# Mutational analysis of a minibinder against a Planctomycetota metallopeptidase

The target was a metallopeptidase family protein from Planctomycetota, possibly a single domain of it. Its binding site included a strand running from Cys64 to Gly69, the following loop around Pro71, and helical surfaces bearing Leu35, Met55, His125 and Phe126.

Target sequence: MKRPERSALDPALRERFDRLLEEVLDELPDDVLDLLEECPLVVDDEPSERTLRQMRIGDRDYLCGLYTGIPLTDRSVEHSGVLPDRVQVFRRGVVAAARARKGHVSDRRLKRQIRITVLHEIGHHFGLDEDDLRELGYE

Starting binder sequence: MKKEELLELFNEVLLKAYEEAKKRGLIGEVFVLEIEDKHGNPIDIVVFVDEDGEVYIYVPFLR

Here is the predicted structure of the unmutated complex.
Amino acid sequence: MKRPERSALDPALRERFDRLLEEVLDELPDDVLDLLEECPLVVDDEPSERTLRQMRIGDRDYLCGLYTGIPLTDRSVEHSGVLPDRVQVFRRGVVAAARARKGHVSDRRLKRQIRITVLHEIGHHFGLDEDDLRELGYE
Amino acid sequence: MKKEELLELFNEVLLKAYEEAKKRGLIGEVFVLEIEDKHGNPIDIVVFVDEDGEVYIYVPFLR
């Protein structure tokens, strides 16, 4: 029987991640930054247990990001007070994706992986083409 | 691209995911949804729609 793994991320790594994320955000175009004020970016170490179960994911390091929202319809307008859309970035998944073969995670690799994750949250899943992503400055 | 255009695109995708989940009886199930980019090229995304109509779209781990 497998032991459950602890989800505690090294505080120094978490702080380093958050600093590099701020650098990525500072480099985004103003229109993208304005969007993220309406679709707040939320940073967590890992997905919730409910999310892992819903997506049938056994490895909490599998997801790098998640976009969550409720579509607006005439019926949805009658339920105003609905939670805003949100963009989630998961530190464990992004660090795992940035890890080199020897197990090291350089700032350059981590920052690049953060940028890829944020751009995929905003772009690929919403029908932007490669030229649009290139205009946003990130692939 | 302007914020308003991005928000419109987001809503179009969320609505399509919701309507497909209802139509196909897939509320509460993870499924693949085909959408189109602005040039008509197909894109597959992985989605989940819950009982409250909230849509989840995931970014996979890539190594």

In the starting model, the first helix of the 63-residue binder lay across target Leu35, Phe126 and Pro71, while its third strand paired with the target strand. All structures and binding changes were computed by structure prediction, and none was measured. Each candidate was made from the incumbent, the best design at that point, and compared with it. Mutations always refer to the binder.

## Lys38Arg

Lys38Arg was predicted to boost binding. Like the lysine, this loop arginine formed a backbone hydrogen bond with target Gly127 and a salt bridge with target Asp132, although contact with target Asp129 lapsed. Binder Tyr58 also gained contact with target Leu66. The broad guanidinium group may have suited the acidic patch better than an amine. This candidate became the incumbent.

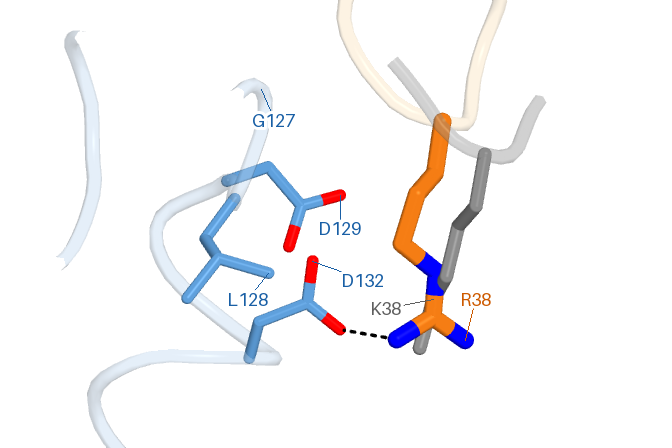
Lys38Arg near target Gly127, Asp129 and Asp132, with the old side chain in gray, the new one in orange and target residues in blue. Only one of the repeated predictions is pictured each time, with dashes for its possible hydrogen bonds; the text follows the consensus of the predictions, so the two can differ.

## Ile57Val

Predicted binding was weaker with Ile57Val. On the binder's third strand, valine kept the backbone hydrogen bond to target Tyr67 and the contact with target His125, but no longer reached target Phe126. Binder Leu62 also lost a hydrogen bond to target Gln113. The shorter side chain may have left a gap that mattered in this background, and isoleucine was retained.

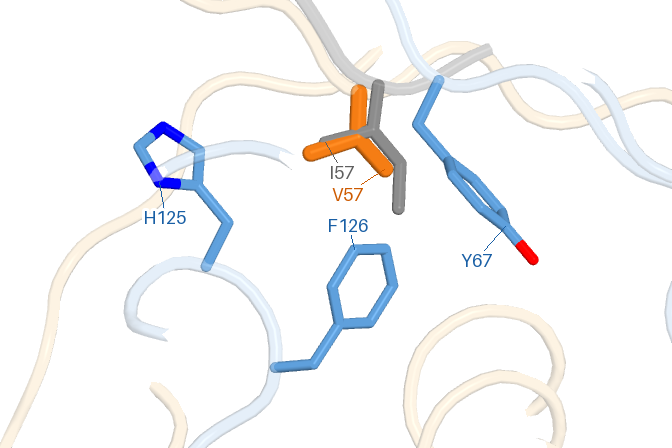
Ile57Val beside target Tyr67, His125 and Phe126.

## Tyr58Ala

Tyr58Ala left predicted binding essentially unchanged. The third-strand tyrosine had hydrogen-bonded to target Gln54 and rested against target Met55, Leu63 and Leu66, whereas alanine only grazed the surface. The ring thus appeared dispensable, perhaps offset by new contacts elsewhere, including one between binder Leu7 and target Glu38. The incumbent stood.

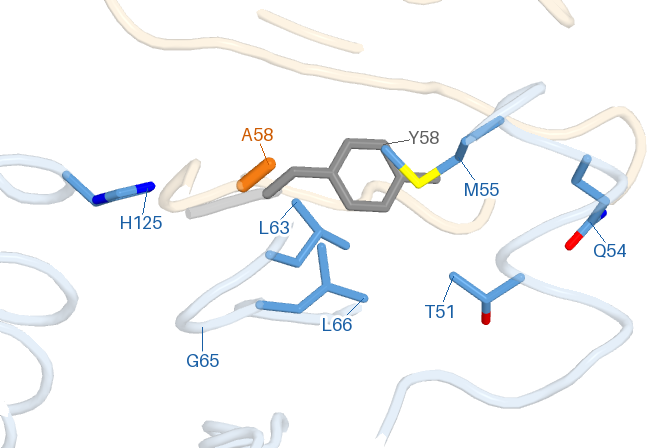
Tyr58Ala among target Gln54, Met55, Leu63 and Leu66.

## Leu7Tyr and Ile35Leu

Together, Leu7Tyr and Ile35Leu were predicted to diminish binding sharply. In the binder helix, Tyr7 kept leucine's contact with target Leu35 and added target Glu38. On the first strand, the new leucine lost isoleucine's contact with target Phe126 and only brushed target His125. Binder Ile57 also lost Phe126. Poorer burial of that ring was a plausible cause, but neither mutation was tested alone, and both were dropped.

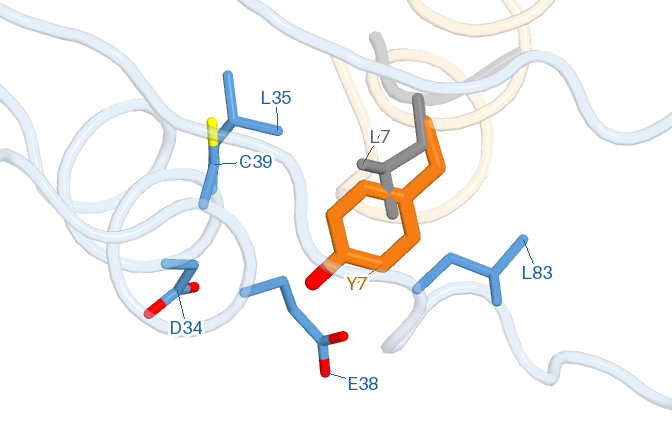
Leu7Tyr next to target Asp34, Leu35 and Glu38.

## His39Tyr and Glu54Phe

The candidate combining His39Tyr and Glu54Phe had far weaker predicted binding. Loop residue Tyr39 stayed against target Asp129 but lacked histidine's hydrogen bond to it. On the third strand, Phe54 touched target Ile70 but not Thr68, both of which glutamate had reached. Binder Asp37 also came near the like-charged target Asp129. The loss could not be assigned to either mutation, and the pair was discarded.

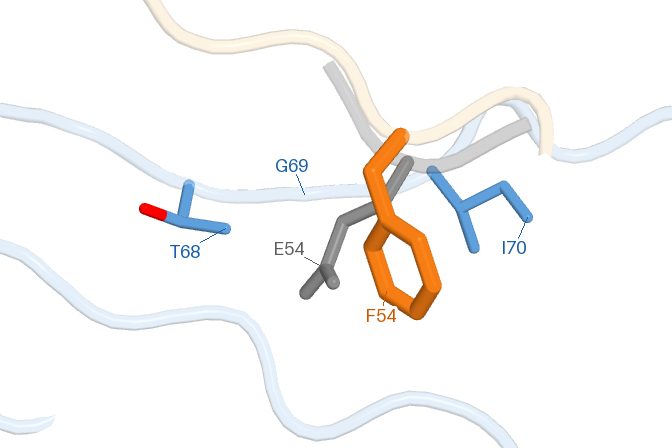
Glu54Phe beside target Thr68, Gly69 and Ile70.

## Glu8Pro

Glu8Pro caused a large drop in predicted binding and was rejected. Neither residue made a steady contact with the target, yet binder Ile35 lost target Phe126 and binder Arg38 lost close contact with target Asp132. Proline cannot donate a backbone hydrogen bond, so it probably distorted the binder helix and disturbed the interface indirectly.

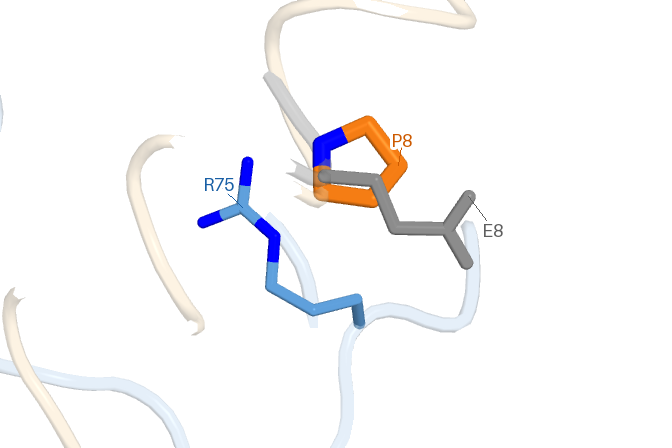
Glu8Pro, shown with target Arg75.

## Phe61Tyr

Phe61Tyr was predicted to diminish binding. In the binder's terminal loop, tyrosine preserved the backbone hydrogen bond to target Tyr62 and the contacts with target Ala96 and Ala97, but no longer nestled against Tyr62. The added hydroxyl may have been awkward to accommodate near this nonpolar patch. Phenylalanine stayed.

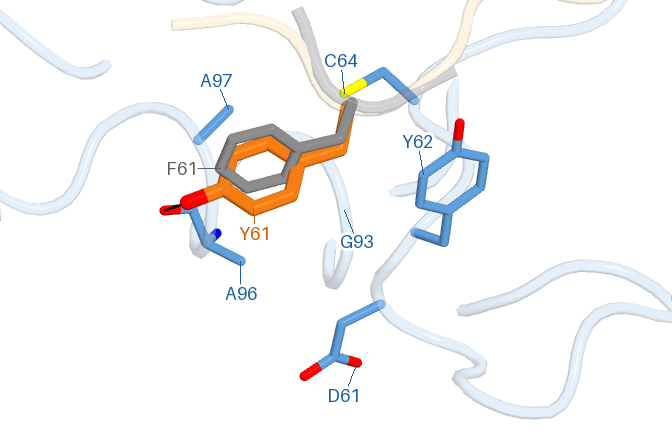
Phe61Tyr near target Tyr62, Ala96 and Ala97.

## Glu54Pro

With Glu54Pro, predicted binding was much weaker. Proline touched target Ile70 but lost Thr68, and binder Tyr18, Ile35 and Ile57 lost target Pro71, Phe126 and His125, respectively. Such scattered losses suggested that proline's constrained backbone had displaced the start of the pairing strand. The mutation was not kept.

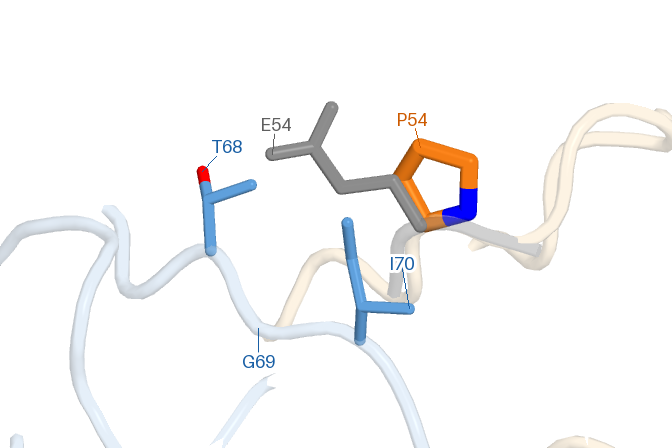
Glu54Pro alongside target Thr68, Gly69 and Ile70.

## Leu15Gln

Leu15Gln was predicted to diminish binding greatly. The helical leucine had lain against target Pro71 and Leu72, while glutamine reached only Pro71. Farther away, binder Phe61 lost target Ala96. Glutamine may have covered this nonpolar loop poorly, but the modest contact changes did not explain so large an effect. The incumbent was unchanged.

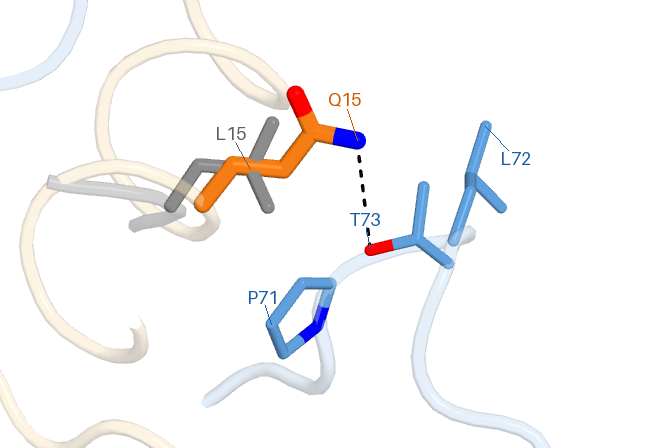
Leu15Gln at target Pro71, Leu72 and Thr73.

## Val59Thr

Predicted binding was stronger with Val59Thr. The third-strand valine had formed backbone hydrogen bonds with target Cys64 and Gly65 and sat against target Glu121. Threonine lacked these contacts in this model but hydrogen-bonded to target His125. Since the residues are similar in shape, the gain may have come from placing a hydroxyl among the target's histidines and glutamate. The new incumbent carried Arg38 and Thr59.

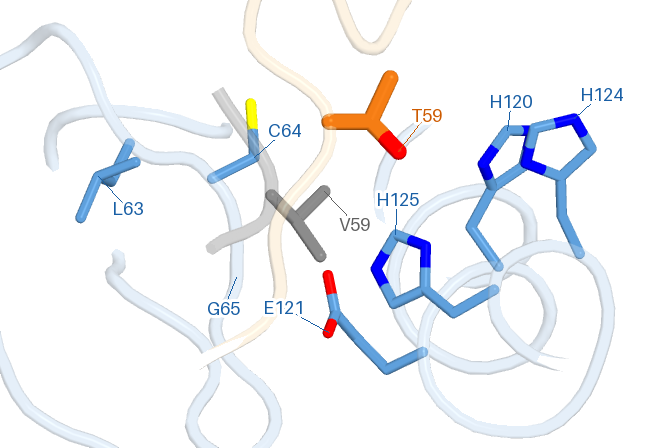
Val59Thr near target Cys64, Gly65, His120, Glu121 and His125.

## Leu14Phe and Tyr58Lys

Leu14Phe with Tyr58Lys gave far weaker predicted binding, and the binder could not be placed reliably on the target. Helical Leu14 had fitted against target Tyr67, Gly69 and Pro71, and strand residue Tyr58 against target Met55, Tyr62, Leu63 and Leu66. Crowding by phenylalanine or a charge in a nonpolar patch could have been responsible, but the two could not be distinguished. Neither was kept.

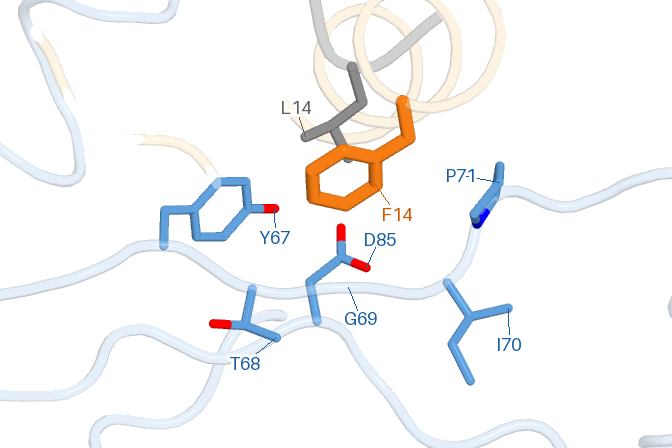
Leu14Phe by target Tyr67, Gly69 and Pro71.

## Ile57Val in the Thr59 background

On this incumbent, Ile57Val had no appreciable effect on predicted binding. Valine again kept target Tyr67 and His125 while losing Phe126. The same local loss had accompanied weaker predicted binding earlier, so its cost apparently depended on the surrounding design. Isoleucine remained.

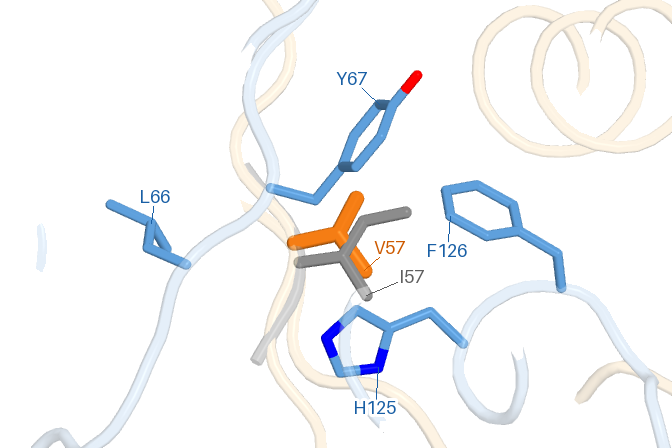
Ile57Val with target Leu66, Tyr67, His125 and Phe126.

## Asn11Gln

Predicted binding held steady with Asn11Gln. Both helical residues touched target Pro71 and Leu72 and hydrogen-bonded to the Leu72 backbone, and the longer glutamine also reached the backbone of target Ile70. The extra bond brought no evident advantage, perhaps because a more flexible side chain costs more to immobilize. Asparagine was retained.

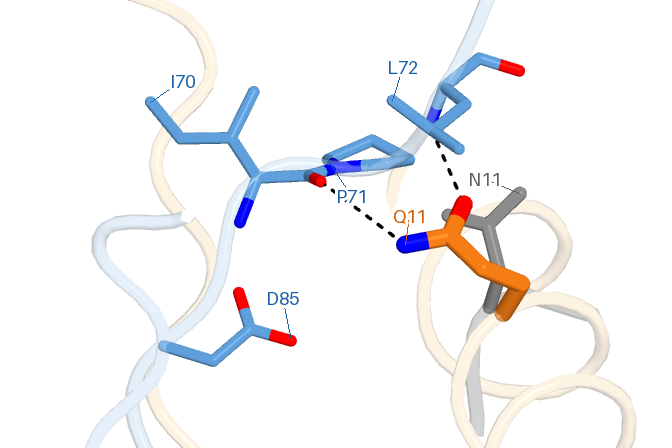
Asn11Gln against target Ile70, Pro71 and Leu72.

## Glu54Ile and Tyr58Leu

Glu54Ile and Tyr58Leu, both on the third strand, were jointly predicted to boost binding. Isoleucine gave up glutamate's salt bridge with target Arg86 and only skimmed target Thr68, Gly69 and Ile70. Leucine kept target Met55, Leu63 and Leu66 but lost Tyr62. Meanwhile, binder Thr59 gained backbone hydrogen bonds with target Cys64 and Gly65.

Isoleucine's preference for strands and leucine's compact nonpolar shape may have helped the two strands pair, although their separate contributions were unknown. Both joined Arg38 and Thr59 in the new incumbent.

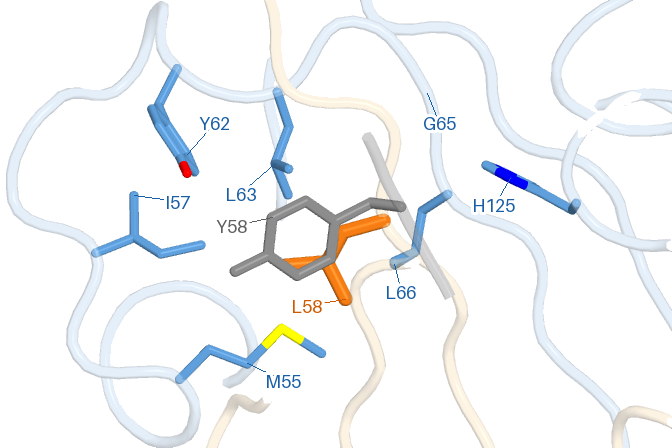
Tyr58Leu among target Met55, Tyr62, Leu63 and Leu66.

## Tyr18His

Tyr18His weakened predicted binding. Histidine still touched target Pro71, but farther back along the helix, binder Lys3, Leu7 and Leu9 lost target Asp34, Leu35 and Leu128, respectively. The smaller, more polar ring may have supported the helix less well against the proline. Tyrosine was kept.

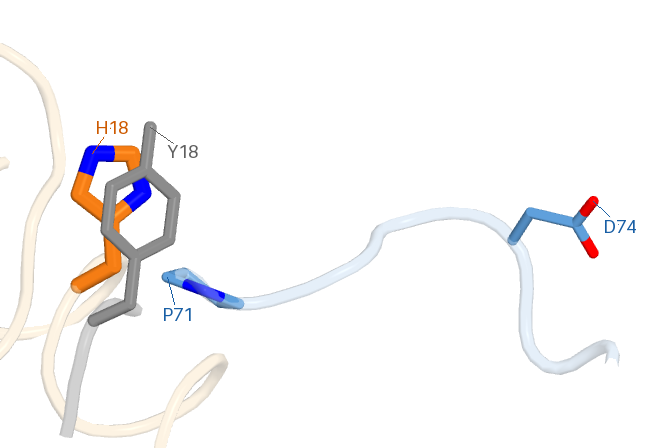
Tyr18His near target Pro71 and Asp74.

## Phe61Ala

Phe61Ala made little difference to predicted binding. Alanine maintained the backbone hydrogen bond with target Tyr62 and exchanged contacts with target Cys64 and Ala97 for one with Gly93. The ring therefore seemed unnecessary in this background, suggesting that the earlier tyrosine had introduced an unfavorable feature. The incumbent was not replaced.

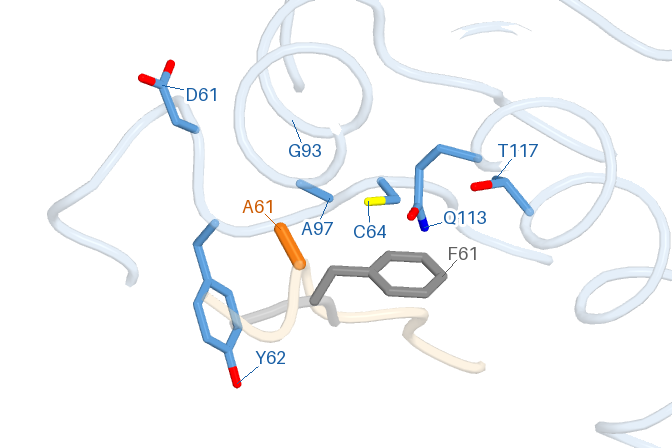
Phe61Ala near target Tyr62, Cys64, Gly93 and Ala97.

## Phe10Gln

Phe10Gln was predicted to diminish binding. The helical phenylalanine had occupied a pocket formed by target Leu35, Cys39, Tyr67, Ile122 and Phe126. Glutamine touched only Tyr67 and Phe126, and its new hydrogen bond to Tyr67 apparently could not compensate for the lost nonpolar burial. The mutation was rejected.

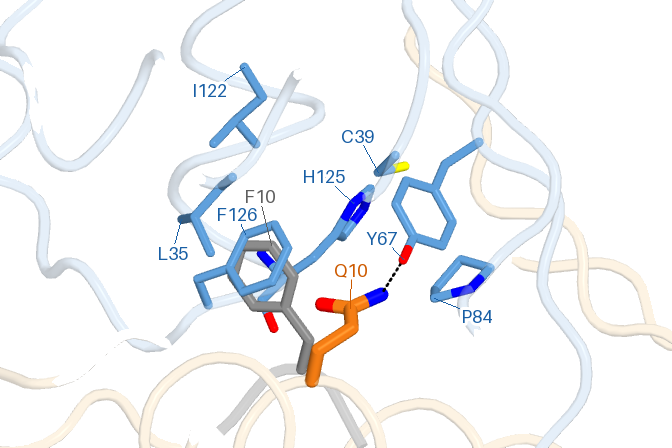
Phe10Gln among target Leu35, Cys39, Tyr67, Ile122 and Phe126.

## Asn11Gln with Ile54 and Leu58

Asn11Gln again left predicted binding about the same. Here asparagine engaged only target Leu72, whereas glutamine added contact with target Pro71 and a hydrogen bond to the target Ile70 backbone. Either amide appeared adequate for this loop, and the incumbent stood.

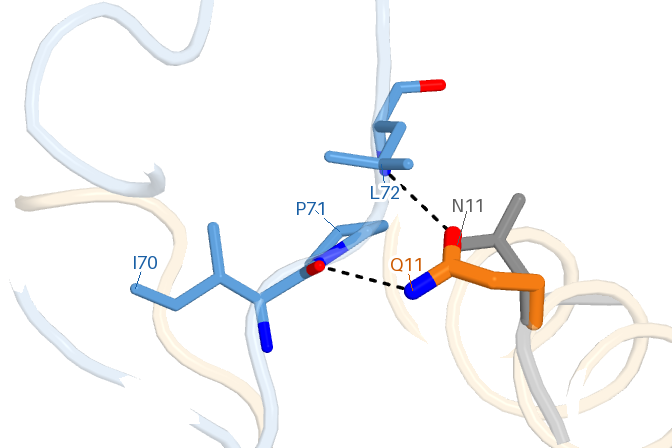
Asn11Gln beside target Ile70, Pro71 and Leu72.

## Leu15Arg

Leu15Arg was roughly neutral for predicted binding and was not adopted. Arginine kept leucine's contact with target Pro71 but lost target Thr73. Its long aliphatic stem may have substituted for leucine better than glutamine had, though the backgrounds differed. Because both replacements touched Pro71, the contacts alone did not explain their different outcomes.

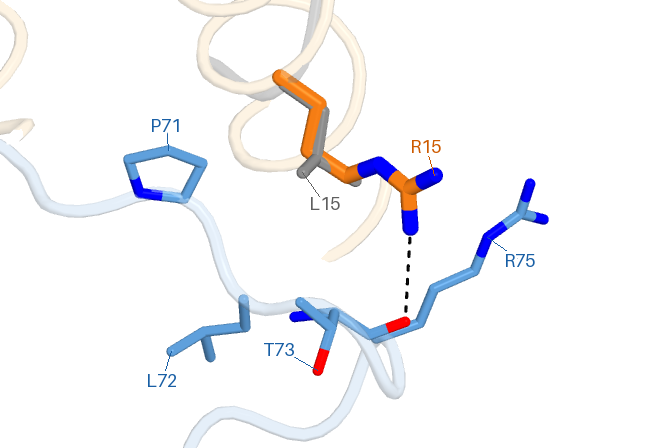
Leu15Arg near target Pro71, Thr73 and Arg75.

## The final design

The best design carried Lys38Arg, Glu54Ile, Tyr58Leu and Val59Thr. Its predicted binding was far stronger than that of the starting design, and its interface was modelled with confidence.

Final binder sequence: MKKEELLELFNEVLLKAYEEAKKRGLIGEVFVLEIEDRHGNPIDIVVFVDEDGIVYILTPFLR

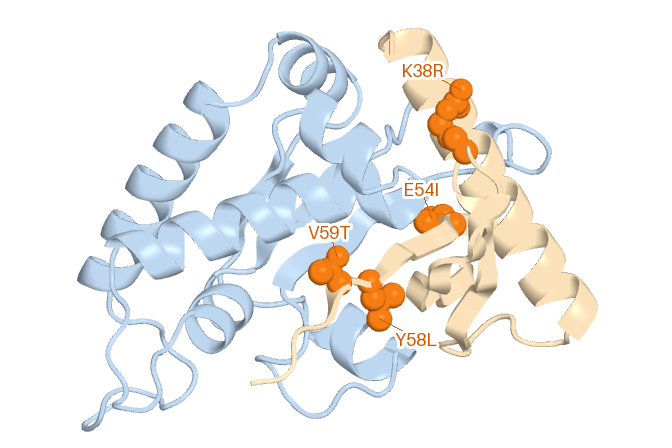
The final complex, with the target in pale blue, the binder in pale orange and side chains that differ from the start as orange spheres.

## What the predictions favored

The predictions favored a binder that combined a nonpolar helical face with a well-paired strand. On the helix, position 10 called for a large hydrophobic residue such as phenylalanine in the pocket between target Leu35, Tyr67 and Phe126. Binder Leu14 and Tyr18 covered target Pro71, with tyrosine preferred over histidine at 18. Position 15 accepted leucine or arginine, and position 11 either amide. Binder Ile35 and Ile57 helped enclose target Phe126, although valine at 57 was tolerated in one background.

Along the third strand, binder Val55, Ile57 and Thr59 made backbone hydrogen bonds to the target strand. Isoleucine at 54 and leucine at 58 were favored as a pair. Polar groups were preferred where the target offered partners, notably Thr59, which finally hydrogen-bonded to target Glu121 and His125, and Arg38 beside the acidic patch at target Asp129 and Asp132. Aromatic rings at binder positions 58 and 61 appeared optional.

The predictions argued against proline at binder position 8 or 54, glutamine at 10 or 15, and tyrosine at 61. They also disfavored the combinations Leu7Tyr with Ile35Leu, His39Tyr with Glu54Phe, and Leu14Phe with Tyr58Lys, each of which put an aromatic side chain in a new or altered place at the interface.